The target is a CDGSH iron-sulfur domain-containing protein from Acidobacteriota.

Target sequence: MGDFKVIVRNNGPYRLEGEGITICDQEGRVYGLAGRTVVSLCRCGHSANKPFCDGTHNKVGFQSECQAHELPPPQAEGVVTERRMIEENPGESDWCSSRTA

Starting antibody Fv, numbered sequentially along each chain: VH: QVQLVQSGAEVKKPGSSVKVSCKASGGSFSNYAISWVRQAPGQGLEWMGGIIPIFGIINYAQKFQGRVTITADESTSTAYMELSSLRSEDTAVYYCARGDDETYQDFYYWFIGLEIWGQGTTVTVSS VL: QSALTQPASVSASPGQSITISCTGTSSDVRNLDDASWYQQHPGKAPKLLIFDVSKRPSGVSHRFSGSKSGNTASLTISGLQAEDEADYYCASAAVGDYGVFGTGTKVTVL

Folding the sequences together gives this model.
Amino acid sequence: MGDFKVIVRNNGPYRLEGEGITICDQEGRVYGLAGRTVVSLCRCGHSANKPFCDGTHNKVGFQSECQAHELPPPQAEGVVTERRMIEENPGESDWCSSRTA
Amino acid sequence: QVQLVQSGAEVKKPGSSVKVSCKASGGSFSNYAISWVRQAPGQGLEWMGGIIPIFGIINYAQKFQGRVTITADESTSTAYMELSSLRSEDTAVYYCARGDDETYQDFYYWFIGLEIWGQGTTVTVSS
Amino acid sequence: QSALTQPASVSASPGQSITISCTGTSSDVRNLDDASWYQQHPGKAPKLLIFDVSKRPSGVSHRFSGSKSGNTASLTISGLQAEDEADYYCASAAVGDYGVFGTGTKVTVL
Repeated sequence: MGDFKVIVRNNGPYRLEGEGITICDQEGRVYGLAGRTVVSLCRCGHSANKPFCDGTHNKVGFQSECQAHELPPPQAEGVVTERRMIEENPGESDWCSSRTA
Repeated sequence: QVQLVQSGAEVKKPGSSVKVSCKASGGSFSNYAISWVRQAPGQGLEWMGGIIPIFGIINYAQKFQGRVTITADESTSTAYMELSSLRSEDTAVYYCARGDDETYQDFYYWFIGLEIWGQGTTVTVSS
Repeated sequence: QSALTQPASVSASPGQSITISCTGTSSDVRNLDDASWYQQHPGKAPKLLIFDVSKRPSGVSHRFSGSKSGNTASLTISGLQAEDEADYYCASAAVGDYGVFGTGTKVTVL
């Protein structure tokens, strides 16, 4: 199982850096990354190659600056399952089951 | 391994157009962005625009919008840049350039990590 | 078009280190997280030295390093040599354009 981080770039994409990056469509099919360890995902909604960033956020003047903050705790009933675990051991999914136990 | 070979020098009159070619050899063409960059004598580099042939995506620098046309022919692995309504200040060396496998990891860097450059094409605009 | 501002010239003696700055505004150049650097000798095409802020393509000397802080990217040349005398340009994407080059810096080796 690889480790990667997501960097939310000001005025730009979600940048994933690291190893073991798996991106799936909603049917669970895996996007081919051709061995990339750096991949950016569209945040502005205007890429011509979604879900991947193609730099269009610059053309449209996308503005969004983010500062890290804490989310409130989840409620005891309705504990989020695999999302709490993705930072170190991506959860189970049939279509992304190689999300890798 | 990939080489970009450009067409030869041109002398043009004001008001005319010039079309510079950039042929890729020794590697893939269609899935790499090709940028056009010019440099007037004694001046800095200017990005003019670029094309991603496989997606048909064409981007022009605001300064050249309306005067520049960038195209590609996948069957000949050749990109073209045409600059119209030439003026004396368009006298410059015109380069084509692209990324390669090291700089091409992320689509975001396609136009600014220019690893491979053509030899340049001198365009002189004079009366 | 958006500008990336560089000092016009920098000089130093062989063996010294120099740093070239490349400064943009947040409205024109979004974050310089994509900064690249080019070396150009007279009559030659530019040569890529640094991309993605700090990465070197194969074949580029480790004497060249890149960094950024805020809206300023920096190229450092350590152990300055005679062949480092050249023009240096930074580049980044900018609002409305997919690429913009800095104003250029002439490096003179004394």

Every structure and outcome here comes from computational prediction, and none is a laboratory measurement.

## Mutant 1

We begin with heavy-chain Tyr104Phe + light-chain Val95Ile + Tyr98Phe. Tyr104, in CDR-H3, has no stable contact. In CDR-L3, Val95 rests on target Gly61, and Tyr98 on target Gly55, Thr56 and Lys59.

Where these substitutions are made, predicted affinity is roughly preserved. Phe104 reaches target Arg36, while Ile95 and Phe98 keep the old contacts, as we might expect of such conservative changes. The starting design remains the parent.

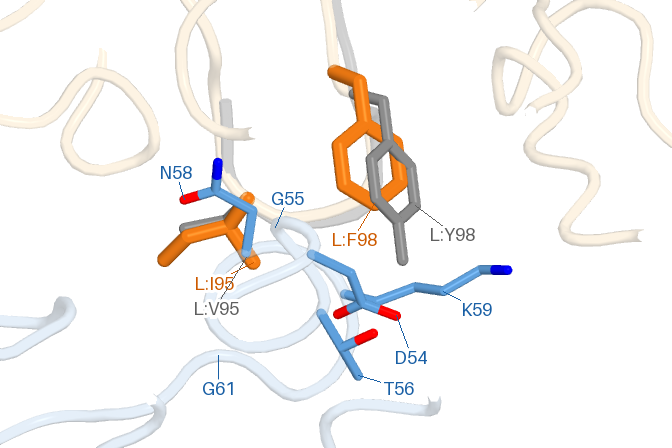
Light-chain Tyr98Phe + Val95Ile near target Gly55, Thr56, Lys59 and Gly61, with old side chains gray, new ones orange and target residues blue. In every panel, a dashed line is a polar contact in that particular model; the description keeps to bonds found in a majority of the models.

## Mutant 2

Next comes heavy-chain Thr103Asn + Gln105Tyr + light-chain Tyr98Phe. Thr103 has no lasting contact, Gln105 makes a backbone hydrogen bond to target Arg36, and Tyr98 lies against target Gly55, Thr56 and Lys59.

When these are introduced, the modelled complex is tighter, and the pose shifts. Asn103 pairs backbone to backbone with target Thr37 and Val38. Tyr105 does likewise with target Val38 and Ser40, packs against Arg36, Val39 and Phe52, and hydrogen-bonds to Asn49. Phe98 now meets target Gly55 and Asn58.

CDR-H3 seems to run along a target strand, with an aromatic ring anchoring it, though we cannot credit any one substitution. This becomes the parent.

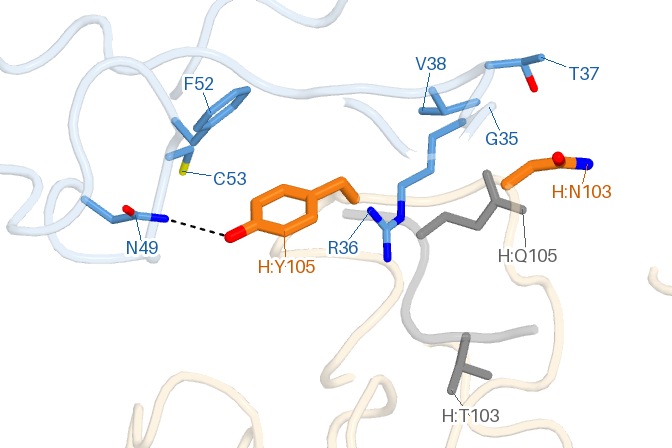
Heavy-chain Gln105Tyr + Thr103Asn near target Arg36, Thr37, Val38, Asn49 and Phe52.

## Mutant 3

Take heavy-chain Tyr104Phe + Phe107Asp + light-chain Asp33Phe + Gly96Ala. Tyr104 touches target Val38, and Phe107 target Gly55 and His57. Asp33 and Gly96 use their backbones to bond to target Arg9 and Asn58, respectively.

Given these, the binder will likely bind much worse, and no reliable pose emerges. Trading a packed ring for a charge at 107 is one plausible cause among several. We keep the parent.

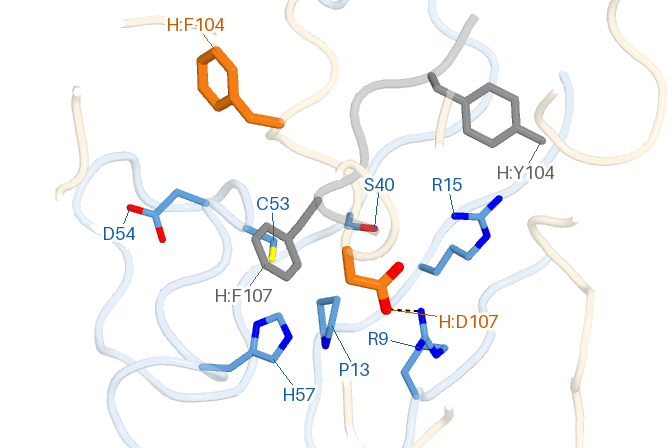
Heavy-chain Phe107Asp + Tyr104Phe near target Ser40, Cys53, Asp54 and His57.

## Mutant 4

Now consider heavy-chain Glu102Pro + light-chain Arg30Gly + Leu32Tyr + Gly99Met. Glu102 grazes target Arg36 and Arg30 grazes target Asn11, while Leu32 and Gly99 have no regular partner.

The prediction flags a possible affinity gain. Tyr32, in CDR-L1, packs against target Asn11 and hydrogen-bonds to Asn58, and neighboring light-chain Asn31 gains bonds to target Asn11. Pro102 still only brushes the target, and Gly30 and Met99 make no stable contact. Tyrosine's reach and hydroxyl offer the most visible explanation, although it is not tested alone. All four substitutions carry forward.

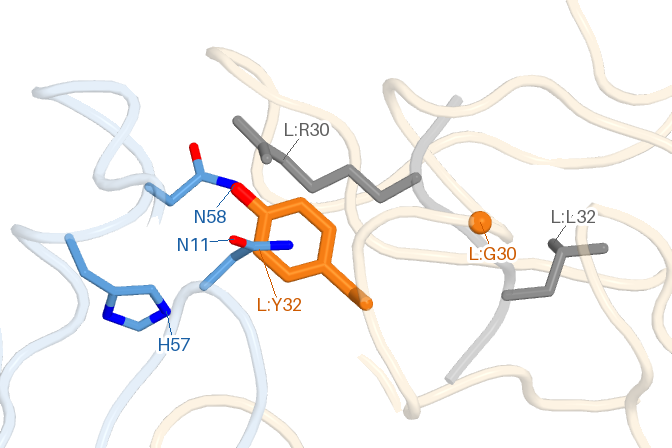
Light-chain Arg30Gly + Leu32Tyr near target Asn11, His57 and Asn58, with the old binder laid onto the new pose.

## Mutant 5

Here we have heavy-chain Asn103Thr + Tyr105Gln + light-chain Tyr32Leu + Val95Ile. Asn103 and Tyr105 pair with the target's Thr37-to-Ser40 stretch, Tyr32 contacts target Asn11 and Asn58, and Val95 skims target Asn58, Gly61 and Gln63.

With these changes, predicted affinity falls steeply, and the binder cannot be placed with confidence. The reversions probably loosen both chains' grip at once. The parent stays.

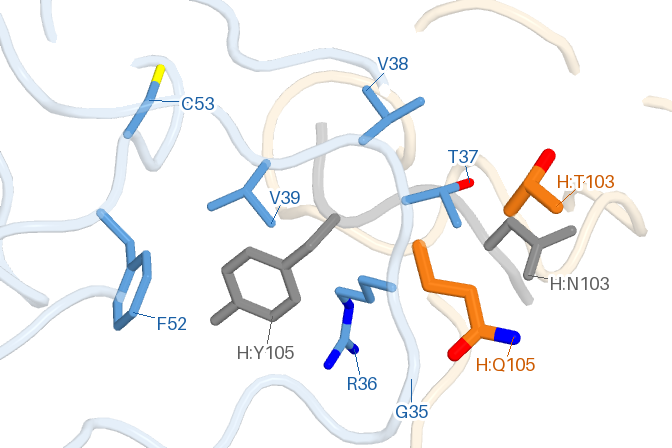
Heavy-chain Tyr105Gln + Asn103Thr near target Arg36, Thr37, Val38 and Phe52.

## Mutant 6

This one is heavy-chain Tyr105Asp + light-chain Asp52Asn + Gly96Asp. Tyr105 packs against target Arg36 and Phe52. Asp52, in CDR-L2, forms salt bridges with target Arg9 and Arg15, and Gly96 bonds to target Asn58.

When these are introduced, the modelled complex is far weaker, with no dependable pose. Losing the ring, neutralizing the acid or crowding the glycine site could each be responsible. Nothing carries forward.

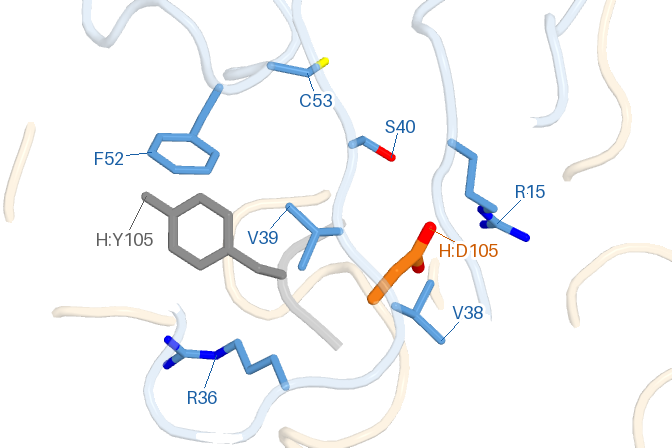
Heavy-chain Tyr105Asp near target Arg36, Val38, Ser40 and Phe52, with the mutant laid onto the parent's pose.

## Mutant 7

We turn to heavy-chain Asn103Thr + light-chain Val95Ala + Gly96Pro. Asn103 pairs with target Thr37 and Val38, Val95 lies at the edge of the interface, and Gly96 bonds to target Asn58.

So changed, the binder will likely bind far worse, and its placement is uncertain. Proline lacks a backbone NH and restricts the loop, which may disrupt the Asn58 bonds, but Thr103 could matter too. The parent is unchanged.

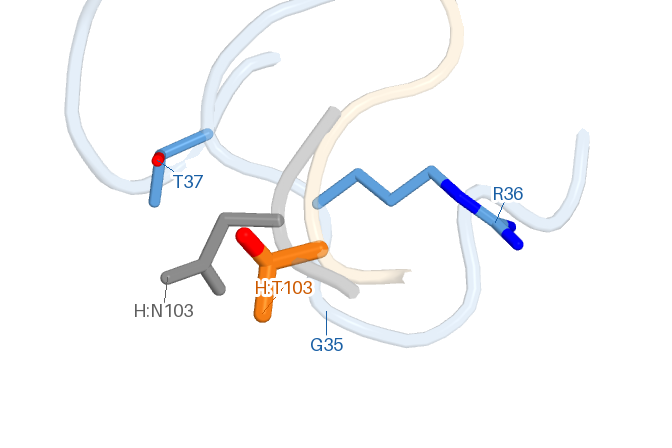
Heavy-chain Asn103Thr near target Gly35, Arg36 and Thr37.

## Mutant 8

Next is light-chain Asp34Tyr + Ala93Leu + Gly96Ser. Asp34 lightly touches target Arg9, and Ala93 target Asn58, the residue to which Gly96 bonds.

The flag here is a possible large loss of affinity, without a trustworthy pose. Every substitution adds bulk, so crowding is a reasonable guess. We stay with the parent.

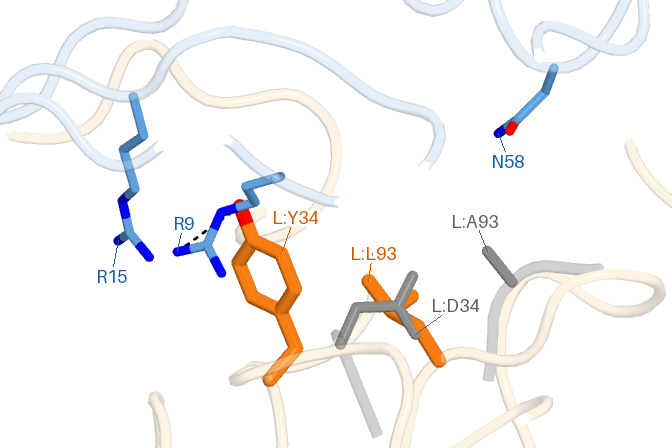
Light-chain Asp34Tyr + Ala93Leu near target Arg9, Arg15 and Asn58.

## Mutant 9

Consider heavy-chain Phe55Tyr + Phe107Ala + light-chain Asp34Arg + Lys55Arg. Phe55, in CDR-H2, rests on target Asn49, and Phe107 on target Gly55 and His57. Asp34 grazes target Arg9, while Lys55 pairs with target Glu17 near Arg15.

Where these are made, computed affinity drops sharply. Tyr55 adds a hydrogen bond to target Asn49, and Arg55 keeps lysine's contacts. However, Ala107 touches only target Asp54, Arg34 faces target Arg9 and Arg15, and light-chain Gly96 loses its backbone pairing. Repulsion and lost packing probably outweigh the new bond, and the parent stands.

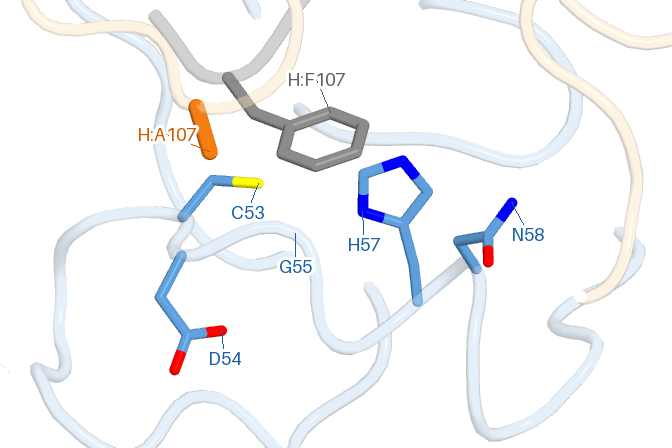
Heavy-chain Phe107Ala near target Asp54, Gly55 and His57.

## Mutant 10

Now we try heavy-chain Gly113Ile alone. This CDR-H3 glycine has no stable contact with the target.

When it is introduced, the predicted complex is tighter. Ile113 makes no stable contact either, but heavy-chain Asp106, Phe107 and Tyr108 gain packing against target Ser40, Asn49 and Asn58, respectively. Heavy-chain Phe55 and Ile57 lose their packing. A branched residue may steady the loop from behind, though the contacts cannot establish that. This is our new parent.

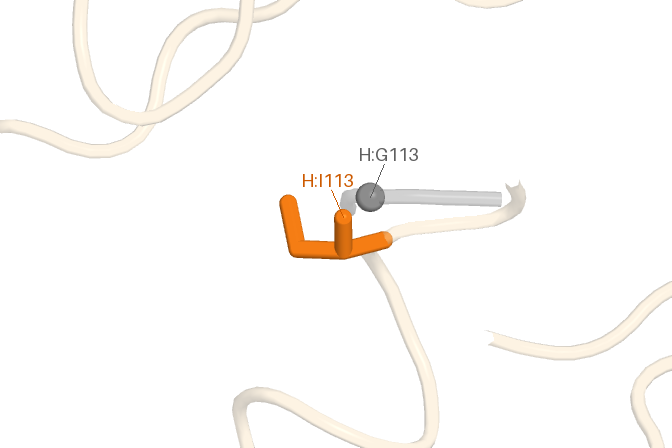
Heavy-chain Gly113Ile, with no target residue close enough to be drawn.

## Mutant 11

Take heavy-chain Asp106Tyr + Tyr108Ser + light-chain Asp34Val. Asp106 hydrogen-bonds to target Ser40, Tyr108 covers target Gly55, His57 and Asn58, and Asp34 brushes target Arg9.

Given these, the binder will likely bind much worse, and no convincing pose appears. Serine cannot cover a ring's surface, and removing two acids may poorly suit the nearby target arginines. We retain the parent.

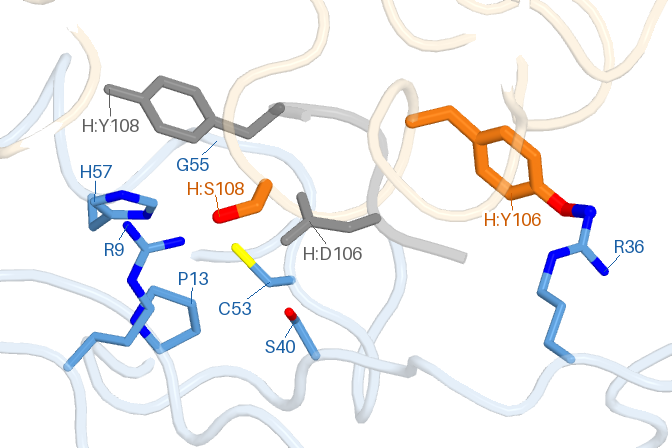
Heavy-chain Tyr108Ser + Asp106Tyr near target Arg9, Ser40, Gly55 and His57.

## Mutant 12

Here the substitution is light-chain Asp33Thr. Asp33 makes a backbone hydrogen bond to target Arg9.

The prediction flags a possible large affinity loss. Thr33 has no stable contact. Elsewhere, some heavy-chain contacts form, but heavy-chain Asn59, Asp106 and Phe107 give up contacts with target Lys59, Ser40 and Asn49. Since the lost Arg9 bond involves backbone, aspartate may act through loop shape or through its charge. The parent stays.

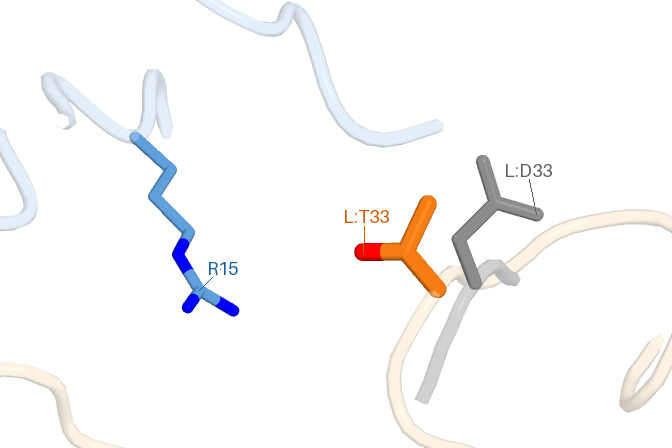
Light-chain Asp33Thr near target Arg15, with the old binder laid onto the new pose.

## Mutant 13

Next comes heavy-chain Asp106Gln + Tyr108His + light-chain Asp34Glu. Asp106 bonds to target Ser40, Tyr108 lies over target Gly55, His57 and Asn58, and Asp34 just reaches target Arg9.

With these in place, predicted affinity falls a long way. Glu34 gains a salt bridge to target Arg9, and His108 packs against Cys53, Gly55 and His57. Yet Gln106 touches target Ser40 without bonding, heavy-chain Tyr105 loses its bond to target Asn49, and light-chain Tyr32 and Gly96 lose bonds to target Asn58. Those hydrogen bonds may matter more than the salt bridge. We keep the parent.

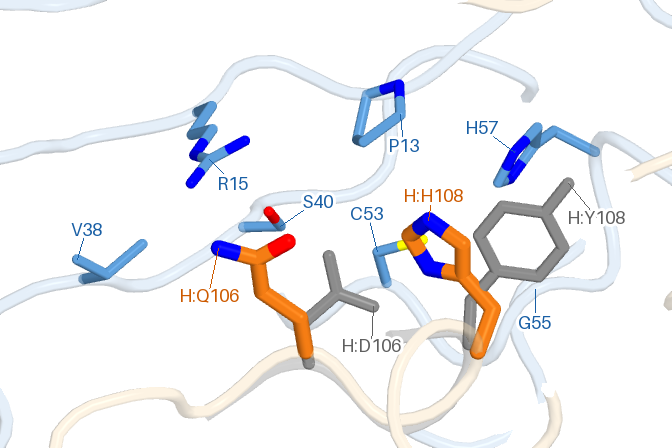
Heavy-chain Tyr108His + Asp106Gln near target Ser40, Cys53, Gly55 and His57.

## Mutant 14

Consider heavy-chain Tyr104Glu. Tyr104 makes a backbone hydrogen bond to target Arg36 and packs against Val38.

When it is introduced, the modelled complex is much weaker. Glu104 keeps both contacts and adds a salt bridge with target Arg15, so the contacts don't explain the result. The cost of partly burying a charge is one possibility. The parent is unchanged.

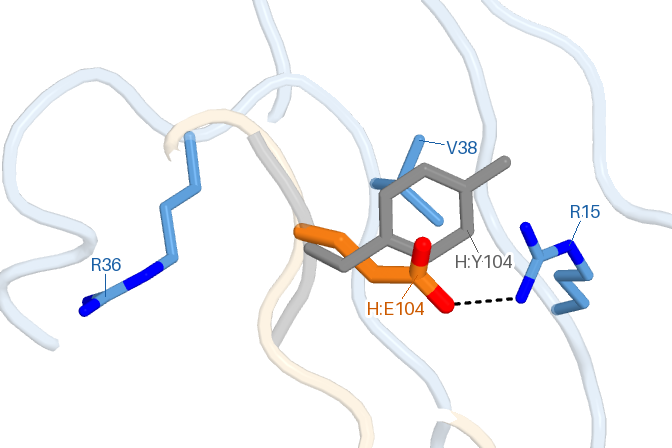
Heavy-chain Tyr104Glu near target Arg15, Arg36 and Val38.

## Mutant 15

Now take heavy-chain Tyr104Phe + light-chain Tyr32Leu + Val95Ile. Tyr104 contacts target Arg36 and Val38, Tyr32 hydrogen-bonds to target Asn58, and Val95 only skims the surface.

With these, the binder will likely bind far worse. Phe104 keeps only target Val38, Leu32 has no stable partner, and light-chain Asn31 loses bonds to target Asn11. Phe104 and Ile95 were tolerated in mutant 1, so suspicion falls on Leu32, although the pose has shifted since then. The parent stands.

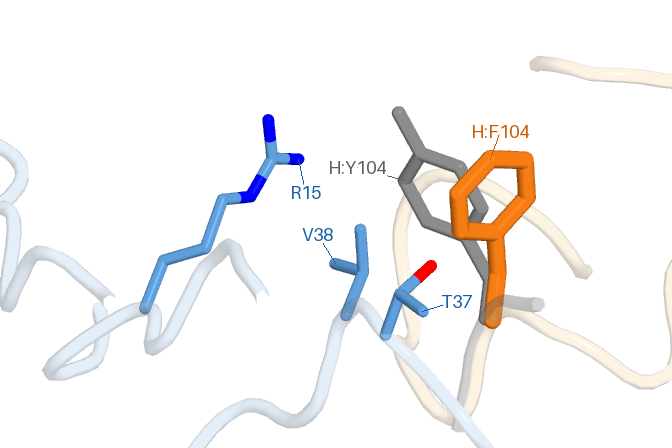
Heavy-chain Tyr104Phe near target Arg15, Thr37 and Val38.

## Mutant 16

Here we make heavy-chain Tyr105Glu. Tyr105 packs against target Arg36 and Phe52, pairs with the Val38 and Ser40 backbone, and bonds to Asn49.

The flag is a possible large loss of affinity. Glu105 only packs against target Arg36 and Val39, and heavy-chain Asn103 loses its pairing with target Thr37. The ring seems to hold the backbone in register, which fits the poorer predictions with glutamine and aspartate here. We keep the parent.

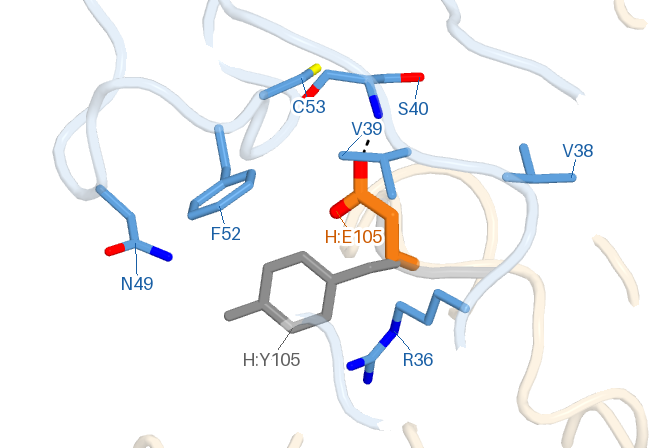
Heavy-chain Tyr105Glu near target Arg36, Val38, Ser40, Asn49 and Phe52.

## What the target wants

The best design is mutant 10, carrying heavy-chain Glu102Pro + Thr103Asn + Gln105Tyr + Gly113Ile and light-chain Arg30Gly + Leu32Tyr + Tyr98Phe + Gly99Met. It is predicted to bind far better than the start, with moderate confidence in the interface.

Final sequence: VH: QVQLVQSGAEVKKPGSSVKVSCKASGGSFSNYAISWVRQAPGQGLEWMGGIIPIFGIINYAQKFQGRVTITADESTSTAYMELSSLRSEDTAVYYCARGDDPNYYDFYYWFIILEIWGQGTTVTVSS VL: QSALTQPASVSASPGQSITISCTGTSSDVGNYDDASWYQQHPGKAPKLLIFDVSKRPSGVSHRFSGSKSGNTASLTISGLQAEDEADYYCASAAVGDFMVFGTGTKVTVL

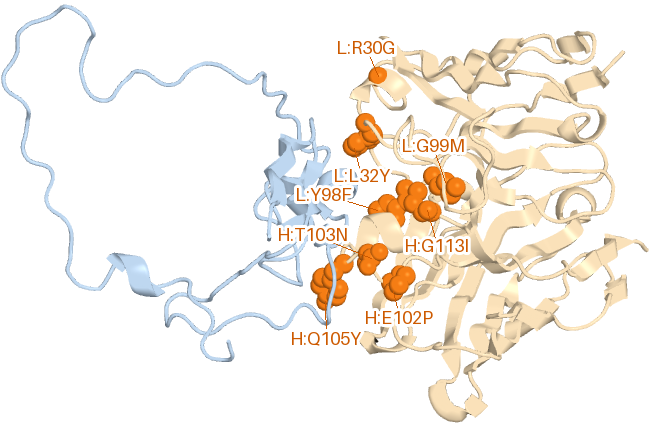
The whole final complex, with the target pale blue, the binder pale orange and side chains that differ from the start as orange spheres.

In the heavy chain, the predictions favor a CDR-H3 that pairs with the target backbone at Thr37, Val38 and Ser40. That means Asn103, tyrosines at 104 and 105, and Asp106 bonding to target Ser40. They also favor aromatic rings at 107 and 108 over target Asp54 to Asn58, and isoleucine over glycine at 113.

In the light chain, they favor Asn31 at target Asn11, Tyr32 and a small Gly96 bonding to target Asn58, and Phe98 packed alongside. Asp33 and Asp52 suit the basic patch of target Arg9 and Arg15. Support is firmest for heavy-chain 104, 105 and 113 and light-chain 33, the positions changed alone.

The predictions argue against acids replacing the CDR-H3 rings, positive charge at light-chain 34, and extra bulk near light-chain 96. On this target, a new salt bridge appears to be a poor trade for aromatic packing and well-placed hydrogen bonds.